# An antibody against an Ig-like domain, one side chain at a time

An exposed phenylalanine sits on a strand of the target, an Ig-like domain-containing protein from Bilateria. Leucines, a methionine and a proline surround it, and the neighbouring loops carry arginines and a lysine.

Target sequence: MTAGFLHFSILFGVLSVCSGSRLRQEDSPPRIVEHPSDLIVSKGEPATLNCKAEGRPTPTVEWYKDGERVETDKEDPRSHRMLLPTGSLFFLRIVHGRKSKPDEGVYVCVARNYLGEAVSHNASLEVASKCSLSL

Starting antibody Fv: VH: QVQLVQSGAEVKKPGASVKVSCKASGYTSNKYQNNWMRQAPGQGLEWMGWIYSTTLLTTYADKFQGRVTFTLDTSISTAYMELSRLRSDDTAVYYCARIPPGSGGIWAITIWGQGTLVTVSS VL: DVVMTQSPLSLPVTLGQPASISCRSSQSLVSEDGDNLLHWYLQKPGQSPQLLIYEASNRFSGVPDRFSGSGSGTDFTLKISRVEAEDVGVYYCMQNLFIPYTFGQGTKLEIK

A model of the two together, with the target as the first chain:
């Protein structure tokens, strides 16, 4: 509870009748309202892992792949991974090589404000092979 | 066959704005990076930025930041570039061009509009 | 910004002879998957640029096999095995690994 504002405990004292105003206690910890879904994508395609969080103040969102923080355009504007204003992770093109598979993995988004954090469900990003999965 | 058809040549005075359109025709993916380049008379190519069709995310080259705006109207398959506070050194041919996506596709600009000459003179 | 430096800037060539154009980048153009995001364009007189070579060495559809690209990292080469009259124009290398995307200065190929 933030000091310096109308206090509910004061307002609910003996014989006191007050109309409360909005206080910092209306702030809320983050909550993930849209979780990312599993994706199967092709090399070179754009892709988006959705994440939407609510909270007051508005949470910041970070992404983790296989437990490691995902570097985005917020750290390096040259990155092919971009953090959208909504919190979603946008891949300009999926990068996938024989030895290096930097985009393939299991993702979570993490939303944070000063009241706490929320972690999404896991979402796998799998890069499709053109080797036959036919039939 | 995919074509990008741009709006016609324009003559502007310094301080004005110009809006160049770029309409796609033929069968195209709804997932593309729409780039804008310009070429001053007798000069090389200069990248101005791009807009992505699905996210509407824009990226502008630093020298145009604050003066240029890219938009898309997907209902008519048309991209727009608006450049404001025009100067004489903005005289150039402006190109729209696209990178289509896909692992069987090519991560390079493969489709160019015909160009739009914008002349800025007093 | 990645600086792309072409050499030569002017290239007069006798019809039927080979031509070679160099492009050097100020940073490696190898993406995390090992691809080189370096492309070659030809702008014929009065036309829009057209793609010749993508990802350093792959000919685009419809491009004659006398065009070839090679190189990796920071040094790239476009070769024309036998120059034809239709090859006249300005050749640009271009990188799209790093924002901003950047072009070389251009190499004007002319028939002697």

All structures and outcomes here are computed predictions, plausible but not verified by measurement. Antibody residues carry H: for the heavy chain or L: for the light chain, while target residues have no prefix. Numbering runs sequentially along each chain. Each trial modifies the parent sequence, meaning the best design so far, and is compared with it.

## The hydrophobic patch and its rim

Q: What comes of tryptophan in place of H:Tyr52, serine in place of H:Trp107 and glutamine in place of L:Tyr101? H:Tyr52 rests against Pro46, Phe90 and Leu92, H:Trp107 meets Leu92 and Arg93, and L:Tyr101 grazes Leu92.

A: The design ranks far worse, and the antibody cannot be placed reliably. Disturbing three neighbours of Leu92 may be too much, but no single replacement can be blamed.

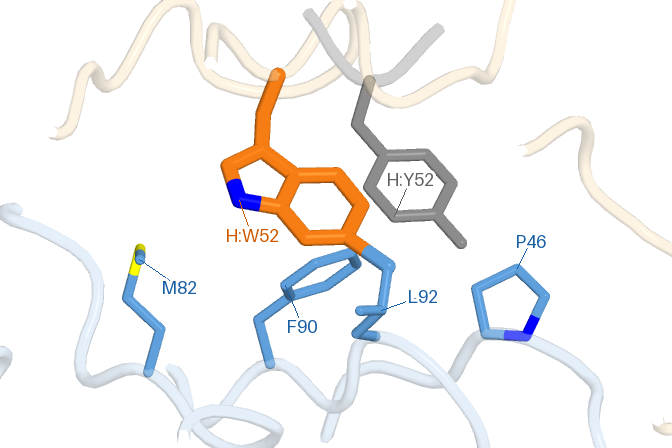
Tryptophan (orange) in place of H:Tyr52 (gray), with target residues Pro46, Met82, Phe90 and Leu92 in blue. Only one of the repeated predictions is pictured each time, with dashes for its possible hydrogen bonds; the description keeps to bonds found in a majority of the models.

Q: In CDR-L1, L:Asp33 forms a salt bridge with Lys43 and touches Val95 and His96. What does leucine in its place do?

A: Predicted binding is greatly reduced, leaving no dependable model of the complex. Leucine is similar in shape but nonpolar, which suggests that the carboxylate matters.

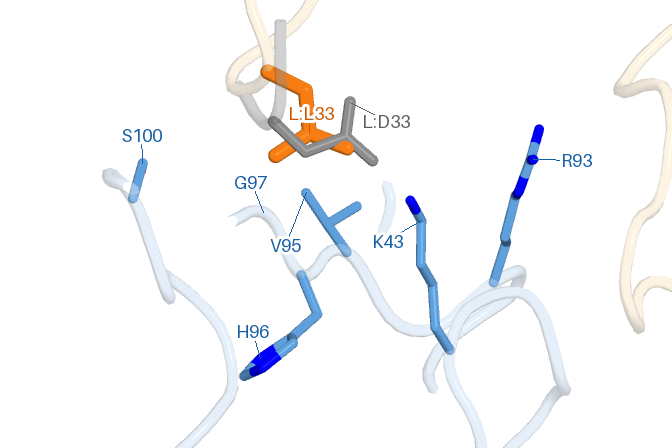
Leucine in place of L:Asp33, near target Lys43, Arg93, Val95 and His96.

Q: How about isoleucine in place of H:Tyr52, aspartate in place of H:Trp107 and tyrosine in place of L:Leu37? The two aromatics together cover Pro46, Phe90, Leu92 and Arg93, and the leucine just reaches Arg93.

A: The modelled interface deteriorates sharply, and its geometry becomes uncertain. Removing two large rings from a mostly hydrophobic surface is a plausible cause.

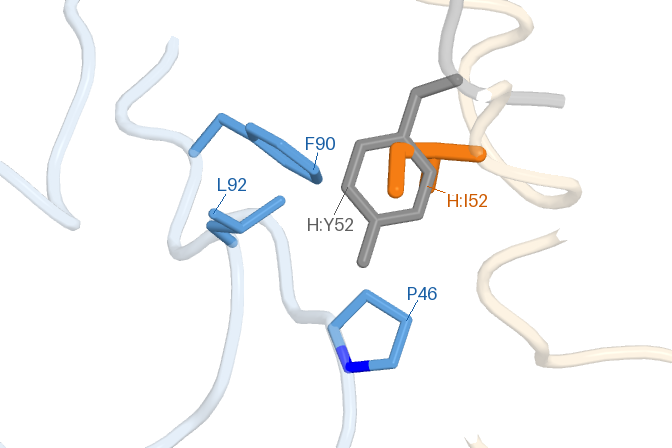
Isoleucine in place of H:Tyr52, facing target Pro46, Phe90 and Leu92.

Q: What follows from phenylalanine in place of H:Pro101 and aspartate in place of H:Gly102? Both original CDR-H3 residues only brush Glu45.

A: Predicted affinity increases, and both replacements enter the parent sequence. H:Phe101 lies against Pro46, while H:Asp102 finds no steady partner. Contacts lapse between H:Thr55 and Phe90, H:Leu57 and Met82, and H:Trp107 and Leu92. Aromatic rings stack well on proline, which may outweigh those losses, though the trial does not separate the two replacements.

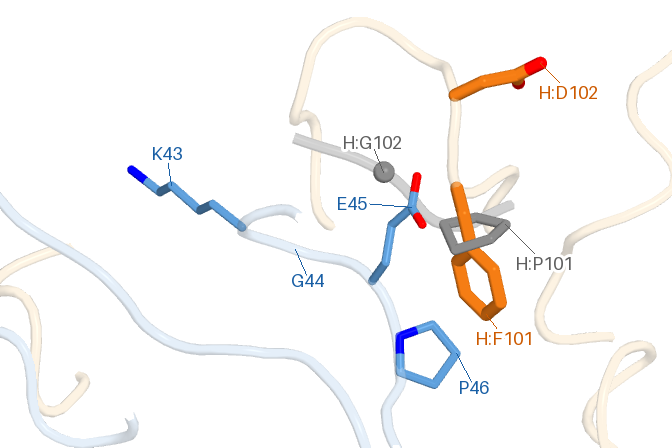
Phenylalanine in place of H:Pro101 and aspartate in place of H:Gly102, beside target Glu45 and Pro46.

Q: H:Tyr52, in CDR-H2, now hydrogen-bonds to the Leu92 backbone as well as covering Pro46, Phe90 and Leu92. How does histidine fare in its place?

A: It ranks far worse. Histidine keeps Pro46 and Phe90 but loses both interactions with Leu92, although H:Thr55 regains Phe90 and H:Trp107 regains Leu92. Its ring is probably too short and polar for this patch.

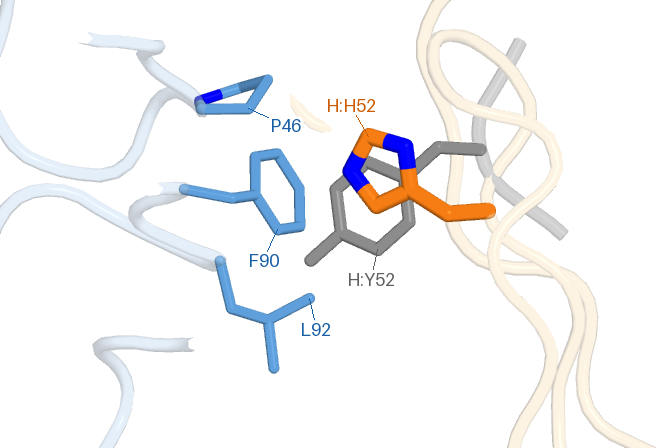
Histidine in place of H:Tyr52, with target Pro46, Phe90 and Leu92.

## CDR-L1 and the heavy-chain aromatics

Q: What happens with threonine in place of L:Asp33, which in this parent sequence touches Val95 and His96?

A: Predicted affinity decreases. Threonine keeps Val95 and trades His96 for Pro102. As with leucine, losing a negative charge beside basic target loops may be the cost.

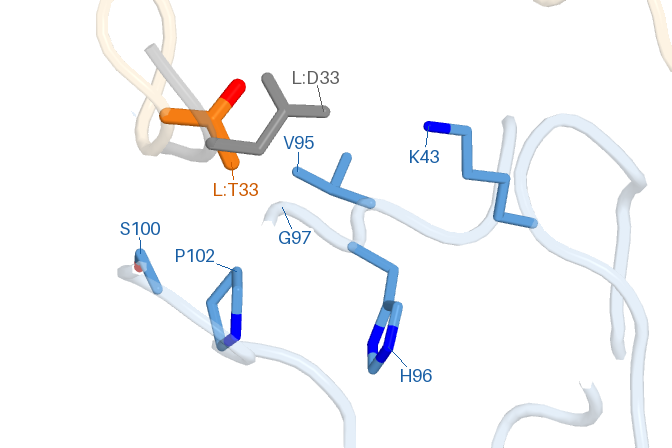
Threonine in place of L:Asp33, near target Lys43, Val95, His96 and Pro102.

Q: What of leucine in place of H:Trp50, isoleucine in place of H:Phe101 and tryptophan in place of L:Ser31? The originals contact Leu92, Pro46 and, faintly, Arg93, respectively.

A: The combination is predicted to be very harmful, and no trustworthy bound arrangement emerges. Lost aromatic packing, crowding in CDR-L1 or both could be responsible.

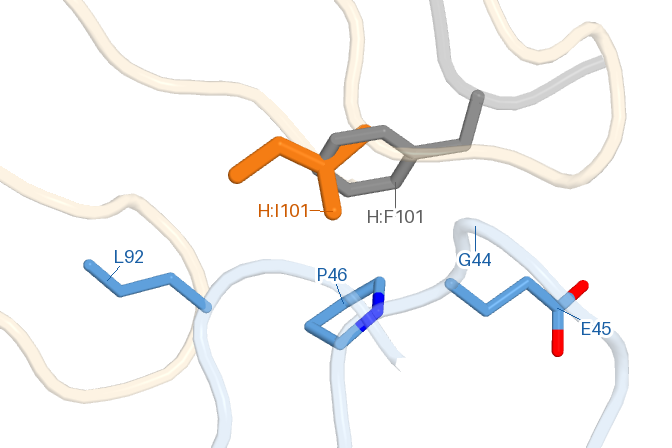
Isoleucine in place of H:Phe101, beside target Glu45, Pro46 and Leu92.

Q: What results from phenylalanine in place of both H:Tyr52 and H:Trp107, with aspartate in place of L:Glu32? The tyrosine covers the hydrophobic patch and bonds to Leu92, and the tryptophan leans on Arg93. The glutamate touches Arg78 and Pro102, pairs with Arg81, makes a backbone hydrogen bond to Ser100 and lies near the like-charged Asp103.

A: The modelled interface improves, and all three are carried forward. H:Phe52 keeps the packing without the hydrogen bond, H:Phe107 meets Leu92 and Arg93, and L:Asp32 exchanges the glutamate's contacts for a salt bridge with Arg78. H:Thr55 gains Leu84 and Phe90, and H:Leu57 regains Met82. The shorter acid may escape repulsion from Asp103, but its share of the gain is unknown.

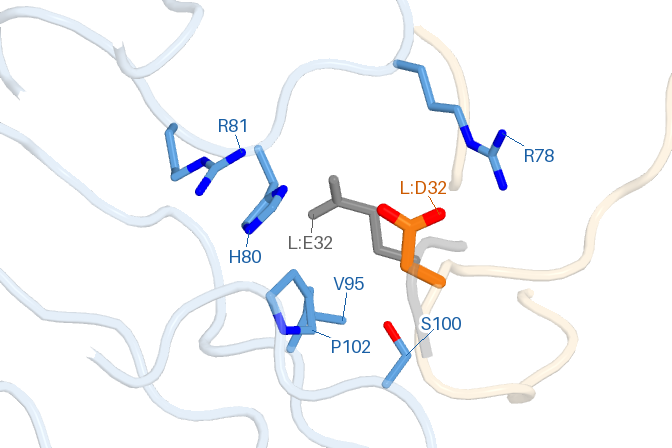
Aspartate in place of L:Glu32, among target Arg78, Arg81, Ser100 and Pro102.

Q: H:Phe52 sits against Pro46, Phe90 and Leu92. What does tyrosine in its place change?

A: Predicted binding is improved, and this becomes the parent sequence. The ring keeps its contacts, and the hydrogen bond to the Leu92 backbone returns, probably explaining the gain. H:Phe101 also picks up Glu45, while H:Phe107 releases Leu92. The previous trial's benefit therefore seems to come from one or both of its other replacements.

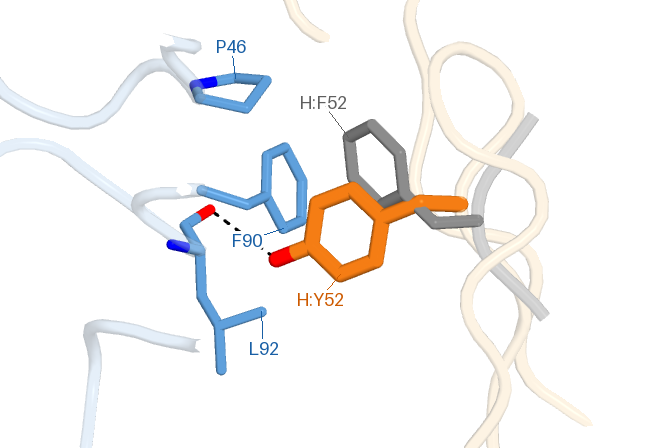
Tyrosine in place of H:Phe52, with target Pro46, Phe90 and Leu92.

## The basic loops and the adjoining strands

Q: What is the effect of threonine in place of L:Val30, glutamate in place of L:Asp33 and aspartate in place of L:Phe98? The valine's backbone bonds to Arg78, and the phenylalanine covers Pro77 and Arg78. L:Asp33 pairs with Lys43, touches Val95 and His96, and bonds to the His96 backbone.

A: The variant ranks worse. L:Thr30 keeps the backbone bond, L:Glu33 turns from Lys43 and His96 to pair with Arg93, and L:Asp98 pairs with Arg78 but leaves Pro77. L:Ser31 loses Arg93, and L:Asp32 loses Arg78 and Ser100. The new salt bridges appear to compete with existing interactions.

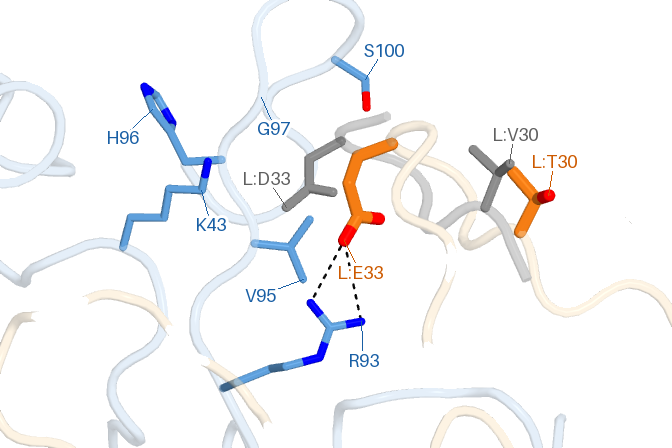
Glutamate in place of L:Asp33 and threonine in place of L:Val30, with target Lys43, Arg93, Val95 and His96.

Q: What about methionine in place of H:Tyr52, with lysine in place of both H:Phe101 and L:Leu37? The tyrosine occupies its usual patch, the phenylalanine touches Glu45 and Pro46, and the leucine meets Arg93.

A: Predicted affinity decreases steeply, with no reliable structure to inspect. Two rings are gone, and the added positive charges may be repelled by Lys43 and Arg93.

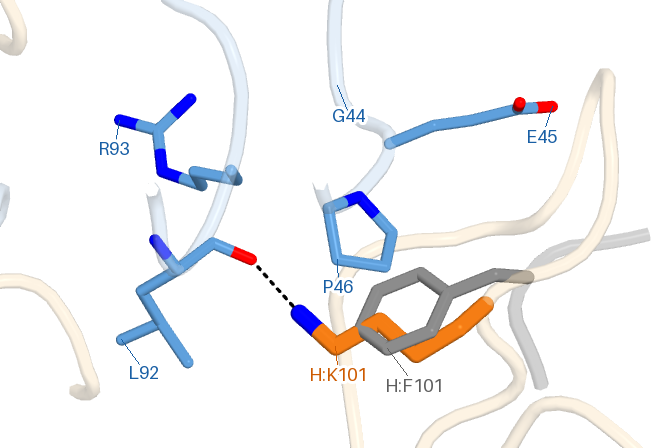
Lysine in place of H:Phe101, near target Glu45, Pro46, Leu92 and Arg93.

Q: How does the design respond to isoleucine in place of H:Tyr52 and glutamine in place of L:Asp32? The tyrosine spans Pro46, Phe90 and Leu92, while the aspartate engages Arg78 and Ser100.

A: The modelled interface deteriorates. Isoleucine reaches only Phe90, and glutamine only Pro102. Elsewhere contacts shuffle: L:Asp35 gains a salt bridge with Arg93, for example, while H:Leu57 leaves Phe90 and L:Ile99 loses its backbone bond with Pro77. Either replacement could explain the decline.

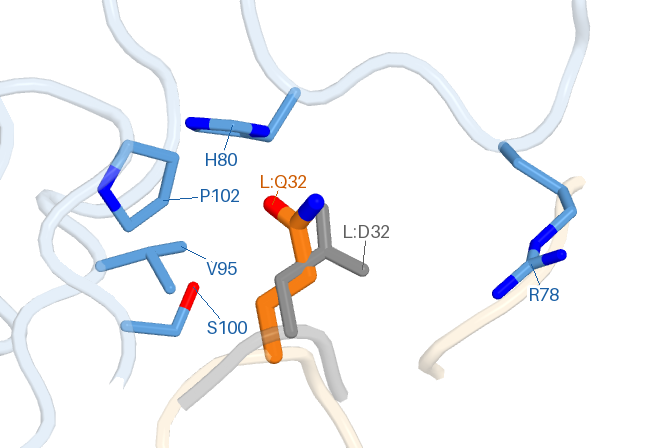
Glutamine in place of L:Asp32, near target Arg78, Ser100 and Pro102.

Q: What comes of glutamine in place of H:Phe107, with tyrosine in place of both L:Leu37 and L:Phe98? The first two originals lie against Arg93, and the third against Pro77 and Arg78.

A: Predicted binding is greatly reduced. Glutamine hydrogen-bonds to Arg93 and the Gly44 backbone, and both tyrosines keep the earlier packing. However, L:Ser31 loses its bond to Arg93, L:Asp32 its bond to Ser100, and L:Asp33 its salt bridge with Lys43. Disruption of CDR-L1 may outweigh the new bonds.

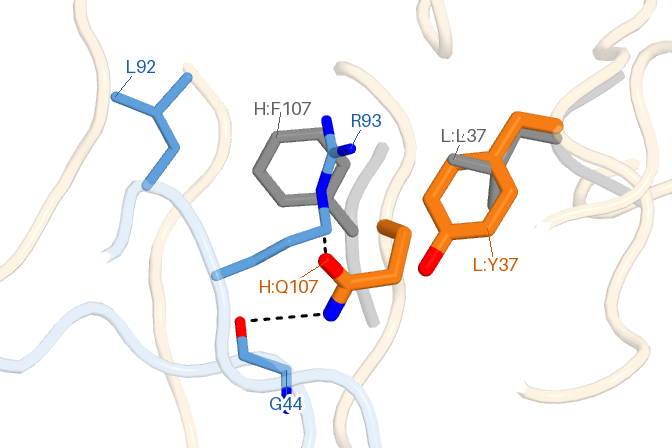
Glutamine in place of H:Phe107 and tyrosine in place of L:Leu37, with target Gly44, Leu92 and Arg93.

Q: What happens with glutamine in place of H:Leu57, alanine in place of H:Gly105 and threonine in place of L:Asp35? The leucine covers Met82, Leu84 and Phe90, the glycine skims Lys43 and Gly44, and the aspartate pairs with Lys43.

A: Together they are predicted to be harmful. Glutamine keeps all three contacts and alanine grazes Lys43, but threonine has no stable partner. L:Asp33 also loses its Lys43 salt bridge and His96 packing, and L:Val30 its bond to Arg78. Likely costs are the unpaired lysine and a polar amide on hydrophobic strands.

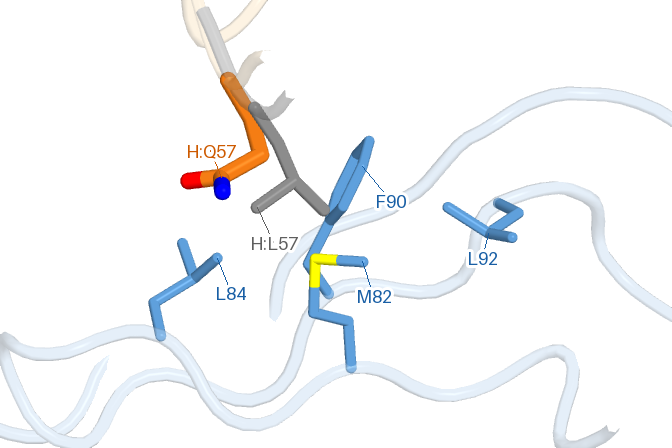
Glutamine in place of H:Leu57, over target Met82, Leu84 and Phe90.

Q: How does valine fare in place of H:Tyr52, which touches Pro46, Phe90 and Leu92 and bonds to the Leu92 backbone?

A: It ranks worse. Valine reaches only Phe90, probably being too short to span the patch. H:Phe107 gains Leu92 and L:Asp33 adds packing against Lys43, while H:Phe101 loses Glu45 and L:Val30 loses Arg78. The contacts do not explain why the drop is smaller than with histidine.

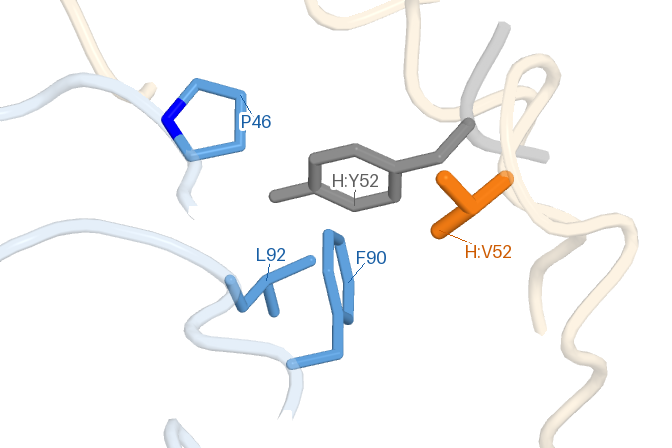
Valine in place of H:Tyr52, facing target Pro46, Phe90 and Leu92.

## The whole interface

The best design comes from the trial that restores H:Tyr52. It differs from the start by H:Phe101, H:Asp102, H:Phe107 and L:Asp32, ranks far better, and has a confidently predicted interface.

Final sequence: VH: QVQLVQSGAEVKKPGASVKVSCKASGYTSNKYQNNWMRQAPGQGLEWMGWIYSTTLLTTYADKFQGRVTFTLDTSISTAYMELSRLRSDDTAVYYCARIPFDSGGIFAITIWGQGTLVTVSS VL: DVVMTQSPLSLPVTLGQPASISCRSSQSLVSDDGDNLLHWYLQKPGQSPQLLIYEASNRFSGVPDRFSGSGSGTDFTLKISRVEAEDVGVYYCMQNLFIPYTFGQGTKLEIK

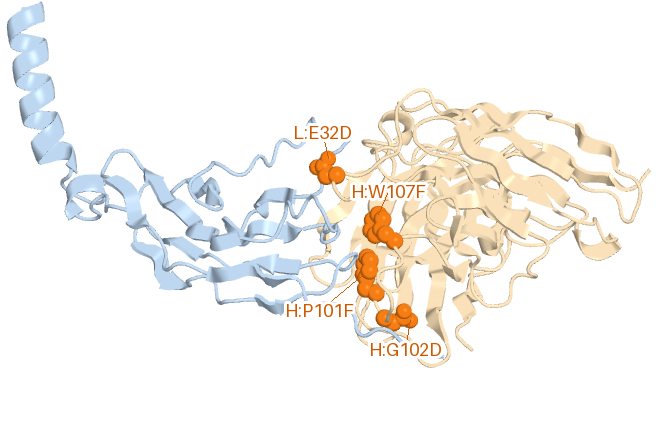
The final complex, with the target pale blue, the antibody pale orange and side chains that differ from the start as orange spheres.

On the hydrophobic patch, the predictions favor H:Tyr52, whose ring spans Pro46, Phe90 and Leu92 and whose hydroxyl can bond to the backbone. Histidine, valine and phenylalanine each do less well. With support only from combined replacements, they also favor nonpolar cover nearby: H:Trp50 on Leu92, H:Leu57 on the strands, H:Phe101 on Pro46, and H:Phe107 and L:Leu37 along Arg93.

At the basic loops, they favor short acids in CDR-L1. The clearest case is L:Asp33, which shares Lys43 with L:Asp35, while L:Asp32 pairs with Arg78. The predictions argue against neutralizing these acids, putting polar or charged residues in place of the interface aromatics, and adding salt bridges or hydrogen bonds at the expense of those CDR-L1 already makes.